Engineer: The target is a MalT-like TPR region domain-containing protein from Penicillium, possibly just one domain, and the binder is a nanobody.

Target: MGNIMLQKGCYDQALSLHKEALATYCETMGPDHLTSSDSWNKLGCILSMPKFADQHIGEAEQCLREALRIVQLPANSGNYISGVLTARIWWRLSGILGTCEESQTMQANALEYLEARIGHKVPFEDVGKAFEDLVFYWSR

Starting nanobody: QVQLVESGGGLVQAGGSLRLSCAASGSIRGILIMGWYRQAPGKQRELVAAIFITGFIRYADSVKGRFTLSRDNAKNTVYLQMNSLKPEDTAVYYCNVASLGNYWGQGTQVTVSS

Computed backbone of the complex, before any changes:
Amino acid sequence: MGNIMLQKGCYDQALSLHKEALATYCETMGPDHLTSSDSWNKLGCILSMPKFADQHIGEAEQCLREALRIVQLPANSGNYISGVLTARIWWRLSGILGTCEESQTMQANALEYLEARIGHKVPFEDVGKAFEDLVFYWSR
Amino acid sequence: QVQLVESGGGLVQAGGSLRLSCAASGSIRGILIMGWYRQAPGKQRELVAAIFITGFIRYADSVKGRFTLSRDNAKNTVYLQMNSLKPEDTAVYYCNVASLGNYWGQGTQVTVSS
């Protein structure tokens, strides 16, 4: 469903739907729920795409940082899925923060996590998909 | 459509205070993030402070403890109280609202003299 809506016009509709869903999740499940974190992550990923990044990269960063904050809350940090969610967010953030020390640390930590779980190195161009495959296995 | 009205910038001596405000008006549904960015000459625009629909407030490390972001929920207005101002806080400050769209104010100049 989300992938089908990811052409430019469908991206605007998908973005609107995700923003509305996030507001609903915060109200009904609580702002600190992992479902809310996943919604922030999806928004950040969409906004960081080349089609949107020129105008939205700051918003993308803030969405991804909020996703990271929630996943790392004590209530969530002991959950098995939280590790892979954290590493995936680190990878996405490192891709938009440039070459600063924080970005390099996030990238290194994400790759270390991924390699530990998969058992071998993954080519950079495949890292995003590798994380999505891991999260898909553990998510709804 | 959202329109943003910024106020409160100006010239102040180091150690002084300023209070910025940004009122969002128009069709204001789905505000997820409201806050302030700044851009100093020769530098990239950077986050100063943002309040999220979650209730969380994020500050840039350089302003923590000196700046306070607050929101008037009834008016969709955010305020940035800037205390203990330093010359390095000199920048154009931009209000930003991320709702269904992403909206920016025109910017307000803050100048901190030594």
């Amino acid at each position: 469903m989300g992938n089908i809506m990811l052409q430019k016009g469908c991206y605007d509709q998908a973005l609107s739907l995700h923003k509305e869903a996030l507001a609903t999740y915060c109200e009904t499940m609580g702002p600190d729920h992992l479902t809310s974190s996943d919604s922030w992550n999806k928004l950040g990923c969409i906004l960081s795409m080349p089609k949107f990044a020129d105008q939205h990269i700051g918003e993308a960063e803030q969405c991804l940082r909020e996703a990271l904050r929630i996943v790392q809350l004590p209530a969530n940090s002991g959950n098995y899925i939280s590790g892979v969610l954290t590493a995936r967010i680190w990878w996405r953030l490192s891709g938009i923060l440039g070459t600063c020390e924080e970005s390099q640390t996030m990238q290194a930590n994400a790759l270390e996590y991924l390699e530990a779980r998969i058992g071998h190195k993954v080519p950079f161009e495949d890292v995003g998909k590798a994380f999505e495959d891991l999260v898909f296995y553990w998510s709804r | 459509q959202v329109q943003l009205v910024e106020s409160g910038g100006g010239l102040v001596q180091a150690g002084g205070s300023l209070r910025l405000s940004c009122a969002a008006s128009g069709s204001i549904r789905g505000i997820l993030i409201m806050g302030w960015y700044r851009q100093a000459p020769g530098k990239q625009r950077e986050l100063v402070a943002a309040i999220f629909i979650t209730g969380f407030i994020r500050y840039a490390d350089s302003v923590k403890g000196r700046f306070t972001l607050s929101r008037d929920n009834a008016k969709n207005t955010v305020y940035l109280q800037m205390n203990s101002l330093k010359p390095e806080d000199t920048a154009v400050y931009y209000c930003n609202v991320a709702s269904l769209g992403n909206y920016w104010g025109q910017g307000t100049q803050v100048t901190v003299s030594s």

Where is the site?

Analyst: It is a mostly helical surface that includes target K19, W40 and E66, plus a loop at P31. Numbering is sequential along each chain. All structures and binding outcomes here are computer predictions, not measurements. Each design is compared with the template, the best design so far.

Engineer: Assess whether F56→H in the nanobody damages binding.

Analyst: It doesn't; predicted binding is about the same. Either ring at this CDR2 position rests against target E66 and R69, although binder L32 loses contact with target W40. The template keeps F56.

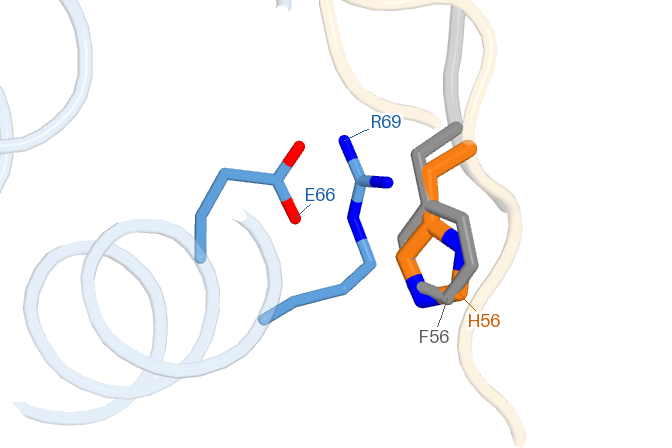
F56→H beside target E66 and R69, with the old side chain gray, the new one orange and target residues blue. In every panel, a dashed line is a polar contact in that particular model; some don't hold up in repeat predictions, and the text doesn't count them.

Engineer: Can I order A98→F without worrying about losing binding?

Analyst: No, predicted binding drops sharply. In CDR3, alanine sits against target E59, whereas phenylalanine reaches target K19, L47 and C63. Despite the new contacts, the ring may be too bulky here.

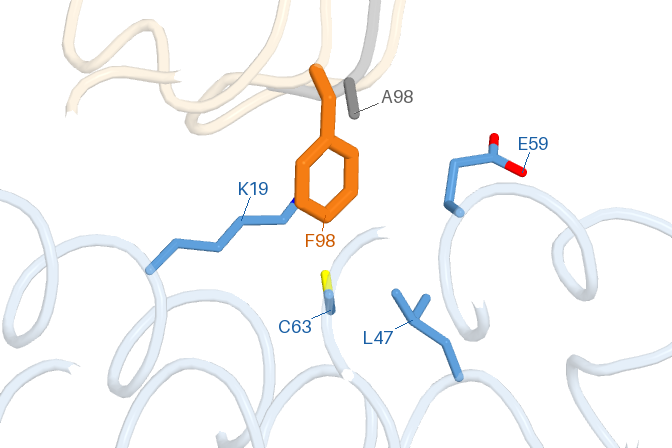
A98→F among target K19, L47, E59 and C63.

Engineer: What's R29→I likely to do to binding?

Analyst: It is predicted to diminish it greatly. This CDR1 arginine has no steady target contact in the template, yet isoleucine leaves the nanobody without a reliable placement. The contacts don't explain why.

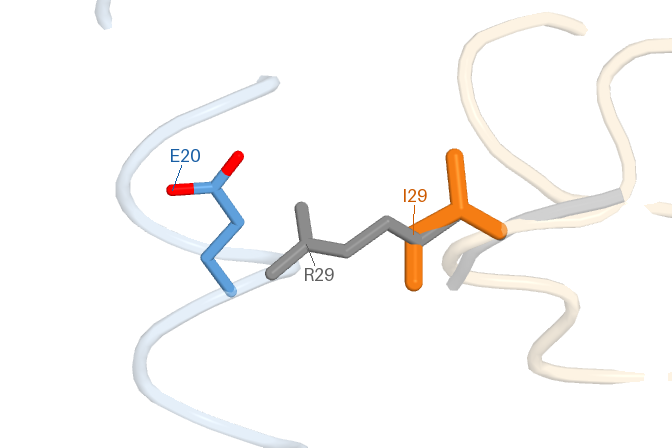
R29→I overlaid on the template pose, near target E20.

Engineer: Assess whether R58→N damages binding.

Analyst: It does; modelled binding suffers badly. This CDR2 arginine forms a salt bridge with target E66, lies against R65, and hydrogen-bonds to Q62 and the R65 backbone. Asparagine keeps only the Q62 bond, probably because it lacks the reach and charge.

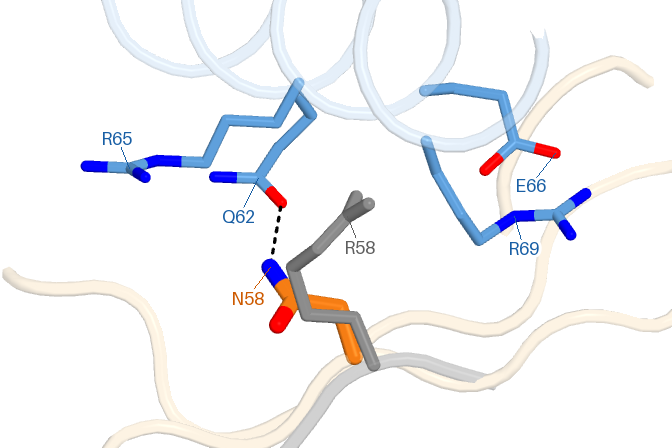
R58→N with target Q62, R65, E66 and R69.

Engineer: Can I order L100→Y without losing binding?

Analyst: No, a steep drop is predicted. The CDR3 leucine only grazes target S16 and K19, but tyrosine yields no dependable pose. There may be too little room for a rigid ring.

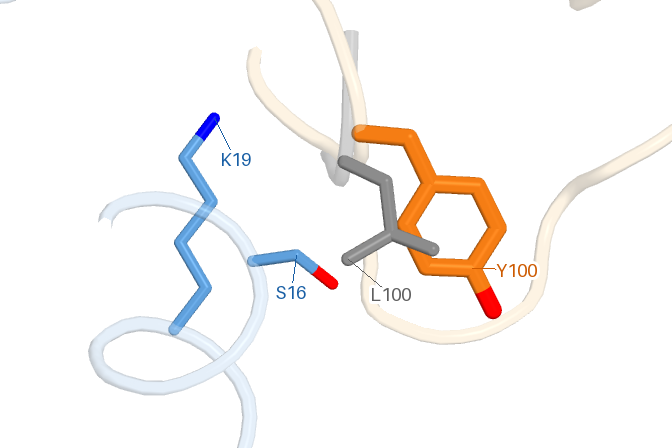
L100→Y overlaid on the template pose, by target S16 and K19.

Engineer: What's F52→D likely to do?

Analyst: Weaken predicted binding severely. In CDR2, F52 nestles against target W40, Q62 and E66, and aspartate gives no convincing complex. It removes the aromatic surface and would put a negative charge near E66, both plausible costs.

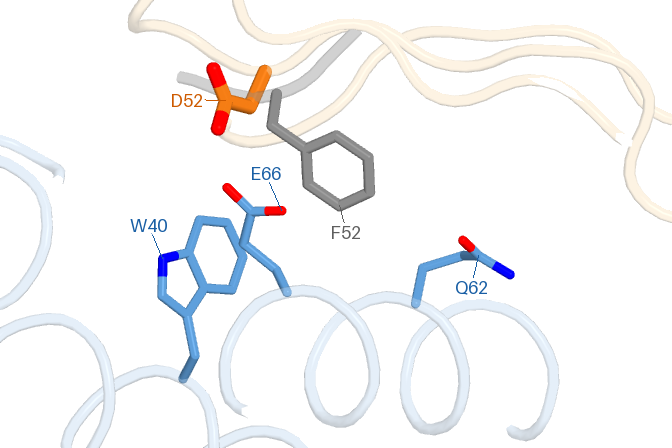
F52→D overlaid on the template pose, facing target W40, Q62 and E66.

Engineer: Assess whether F52→E damages binding.

Analyst: It does; computed binding is far worse, again without a settled pose. Glutamate is longer than aspartate but carries the same charge, and apparently cannot replace the ring against target W40.

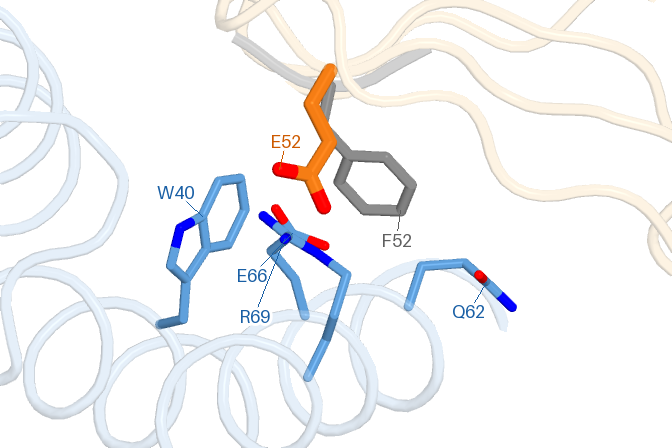
F52→E overlaid on the template pose, near target W40, Q62, E66 and R69.

Engineer: Can I order F56→G and keep binding?

Analyst: No, binding is expected to fall a long way. Glycine removes the side chain lying against target E66 and R69, and the placement becomes uncertain. Since histidine is tolerated, a ring's bulk may be what counts, though glycine could also loosen the backbone.

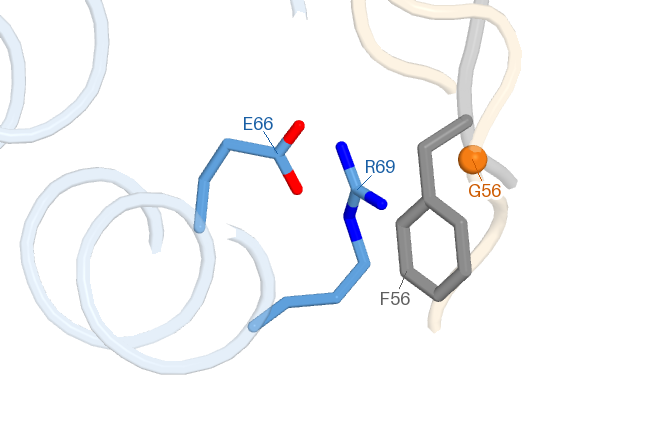
F56→G beside target E66 and R69.

Engineer: What's F52→V likely to do to binding?

Analyst: Diminish it greatly, the prediction says. Valine still touches target W40 and E66 but loses Q62. Nearby, binder I53 loses target A23, and binder T54 stops packing against W40 and E66. Hydrophobicity alone seems insufficient without the ring's size and shape.

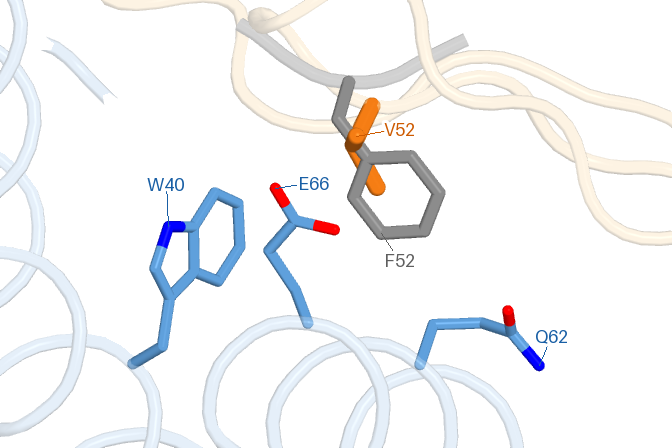
F52→V with target W40, Q62 and E66.

Engineer: Assess whether T54→S damages binding.

Analyst: It doesn't; predicted binding improves, and the edit joins the template. In CDR2, serine gives up threonine's packing against target W40 and E66, keeps the P31 contact and E66 hydrogen bond, and adds a hydrogen bond to R69. Binder I53 also trades target W40 for C26. Dropping the methyl may let the hydroxyl sit better between the two charged partners.

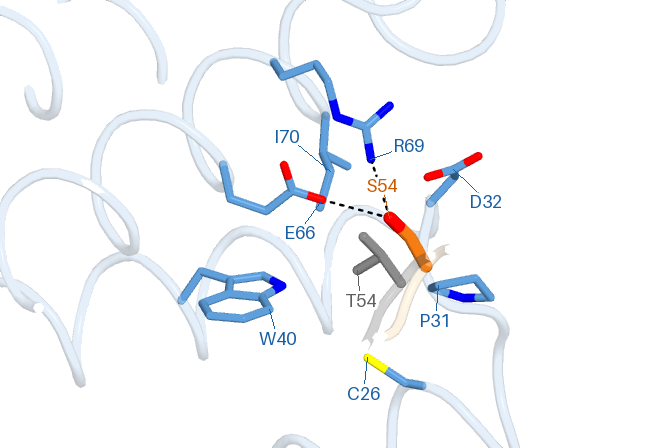
T54→S amid target residues including P31, W40, E66 and R69.

Engineer: On this template, can I order F52→E without losing binding?

Analyst: No, predicted binding falls heavily. The ring's contacts with target W40, Q62 and E66 give way to an uncertain pose, so serine nearby does not seem to make an acid acceptable.

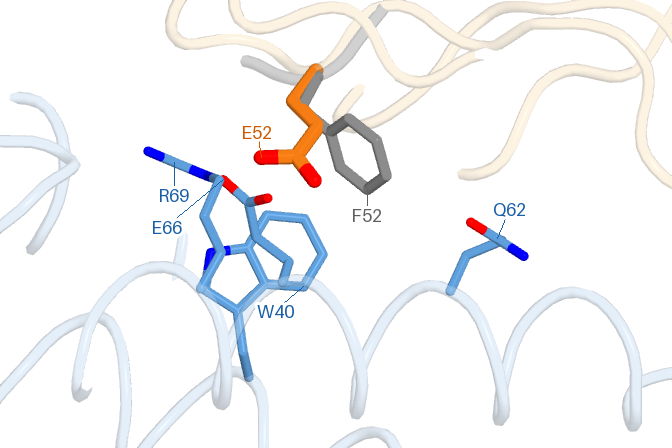
F52→E overlaid on the S54 template pose, near target W40, Q62, E66 and R69.

Engineer: What's G30→F likely to do?

Analyst: Enhance predicted binding, so the template now carries T54→S + G30→F. This CDR1 glycine has no lasting target contact, while phenylalanine lies across target K19, E20 and A23. The ring probably covers the alanine and the carbon stems of the charged side chains. Binder L100 also shifts its packing from target K19 to S16.

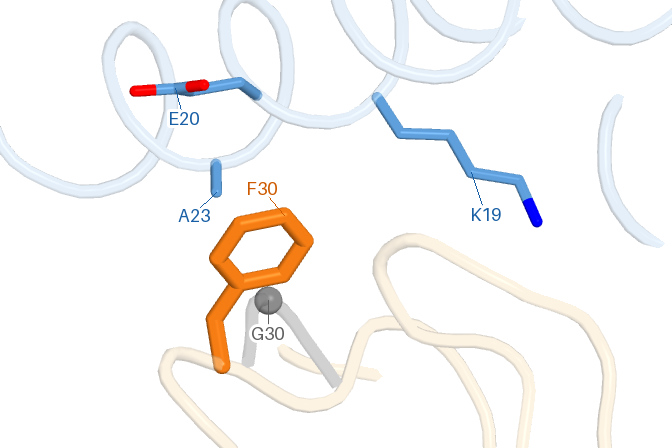
G30→F beside target K19, E20 and A23.

Engineer: Assess whether L32→V damages binding.

Analyst: It does; modelled binding suffers greatly. This CDR1 leucine fits among target K19, L22, A23 and W40, and valine gives no trustworthy pose. It may be too short, or branch too near the backbone, for this largely nonpolar patch.

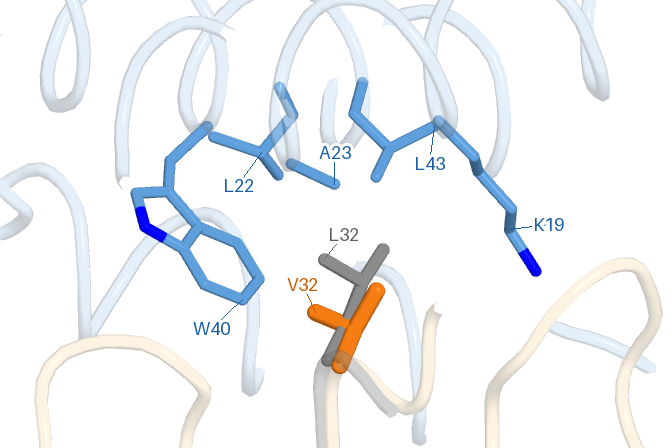
L32→V overlaid on the template pose, among target K19, L22, A23, W40 and L43.

Engineer: Can I order S99→P without worrying about binding?

Analyst: No, a large loss is predicted. In CDR3, proline keeps serine's backbone hydrogen bond to target K19 and adds contact with target L47 and C63. However, binder F30 loses K19, and binder R58 loses its salt bridge to target E66. Those losses may outweigh the local gain.

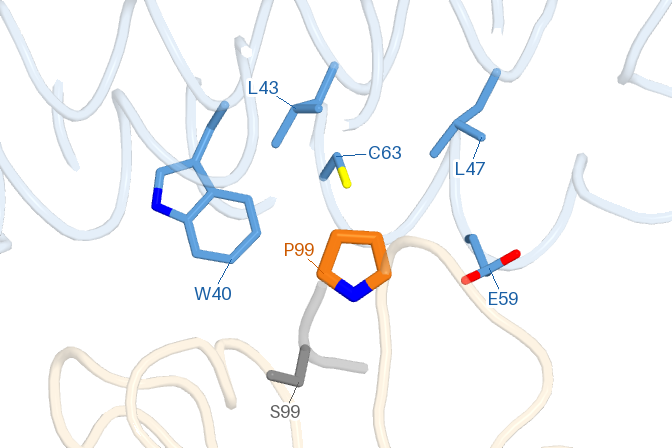
S99→P near target W40, L47, E59 and C63, with the template overlaid on the new pose.

Engineer: What's L32→I likely to do to binding?

Analyst: It is expected to weaken it sharply. The pose shifts, and isoleucine holds none of leucine's contacts. Hydrogen bonds from binder S54 to target R69 and binder R58 to target Q62 also disappear. Isoleucine matches leucine's size but branches early like valine, which suggests that shape matters here.

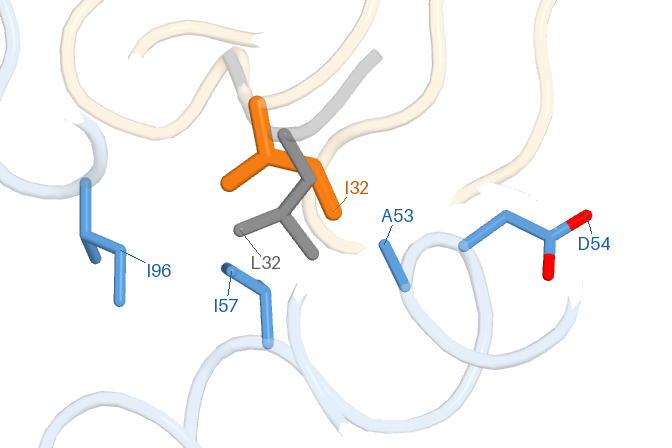
L32→I near target A53, D54, I57 and I96, with the template overlaid on the new pose.

Engineer: Assess whether S99→F damages binding.

Analyst: It does; computed binding is much weaker. Phenylalanine meets target K19, W40, L47 and C63, and the backbone hydrogen bond moves from K19 to E59. Binder A98 loses target E59, and the R58 salt bridge breaks, as with proline. Extra packing here seems to disturb the fit elsewhere.

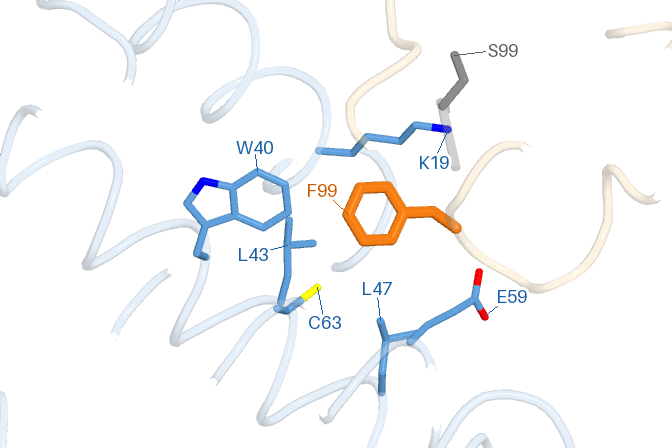
S99→F near target K19, W40, L47, E59 and C63, with the template overlaid on the new pose.

Engineer: Can I order R29→S without losing binding?

Analyst: No, predicted binding drops steeply. In this template R29 forms a salt bridge with target E20, while serine finds no steady partner. Binder S54 also loses both hydrogen bonds, and R58 its salt bridge. Since isoleucine also fares poorly, arginine may help orient the whole nanobody.

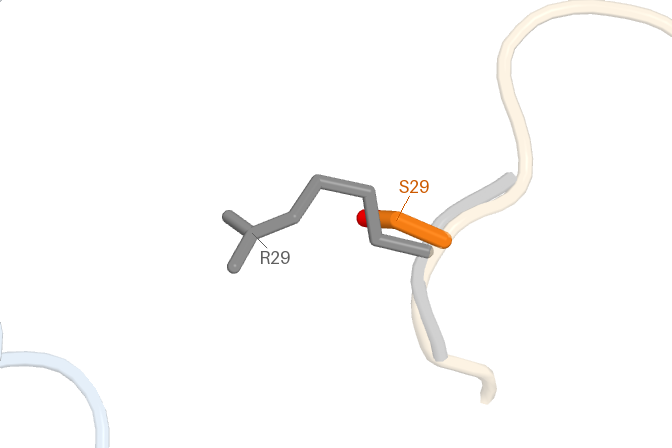
R29→S with the template overlaid on the new pose and no target residue close enough to draw.

Engineer: What's S54→K likely to do?

Analyst: Reduce predicted binding greatly. Serine touches target P31 and bonds to E66 and R69, whereas lysine leaves no reliable pose. Although it could pair with E66, its long, positive side chain may crowd the spot or repel R69.

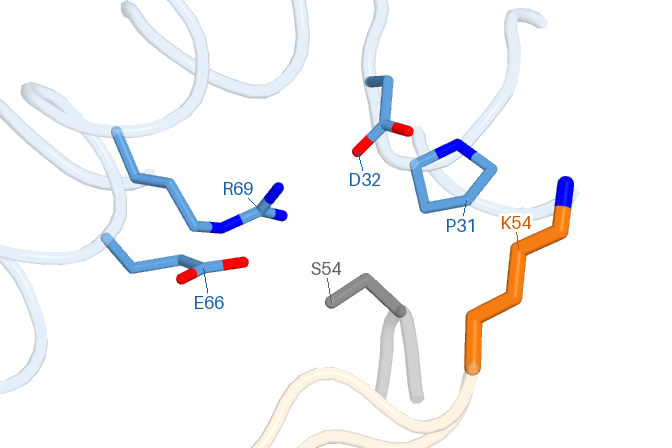
S54→K overlaid on the template pose, by target P31, D32, E66 and R69.

Engineer: Which design comes out best?

Analyst: The one with G30→F + T54→S, predicted to bind far better than the start, with a confidently modelled interface.

Final nanobody: QVQLVESGGGLVQAGGSLRLSCAASGSIRFILIMGWYRQAPGKQRELVAAIFISGFIRYADSVKGRFTLSRDNAKNTVYLQMNSLKPEDTAVYYCNVASLGNYWGQGTQVTVSS

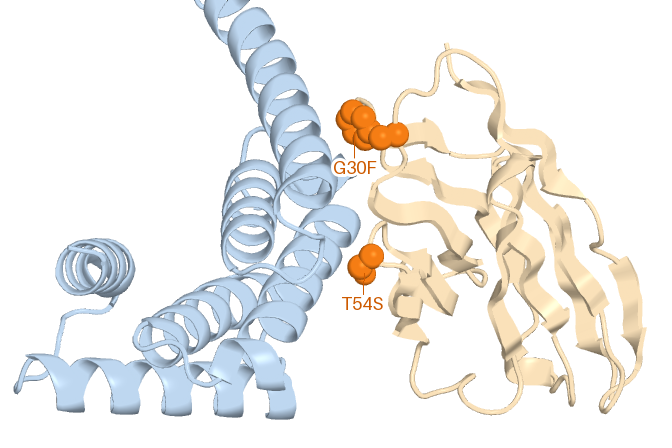
The whole final complex, with the target pale blue, the binder pale orange and the side chains from G30→F + T54→S as orange spheres.

Engineer: What does this target want from a binder?

Analyst: The predictions favor a nonpolar center around target W40, supplied by binder L32, I33 and F52, with leucine's shape at 32 and a ring at 52. Beside it, they favor phenylalanine at 30 across target K19, E20 and A23, and a ring at 56, either phenylalanine or histidine, against target R69.

For the charged surroundings, they favor binder R29 and R58 paired with target E20 and E66 respectively, and a small hydroxyl side chain at 54 bonding to target E66 and R69.

In the binder, they disfavor acids or valine at 52, early branching at 32, lysine at 54, glycine at 56 and replacing either arginine. CDR3 fares best with A98, S99 and L100 unchanged: every bulkier replacement tried there lowers predicted binding, even when it touches more of the target.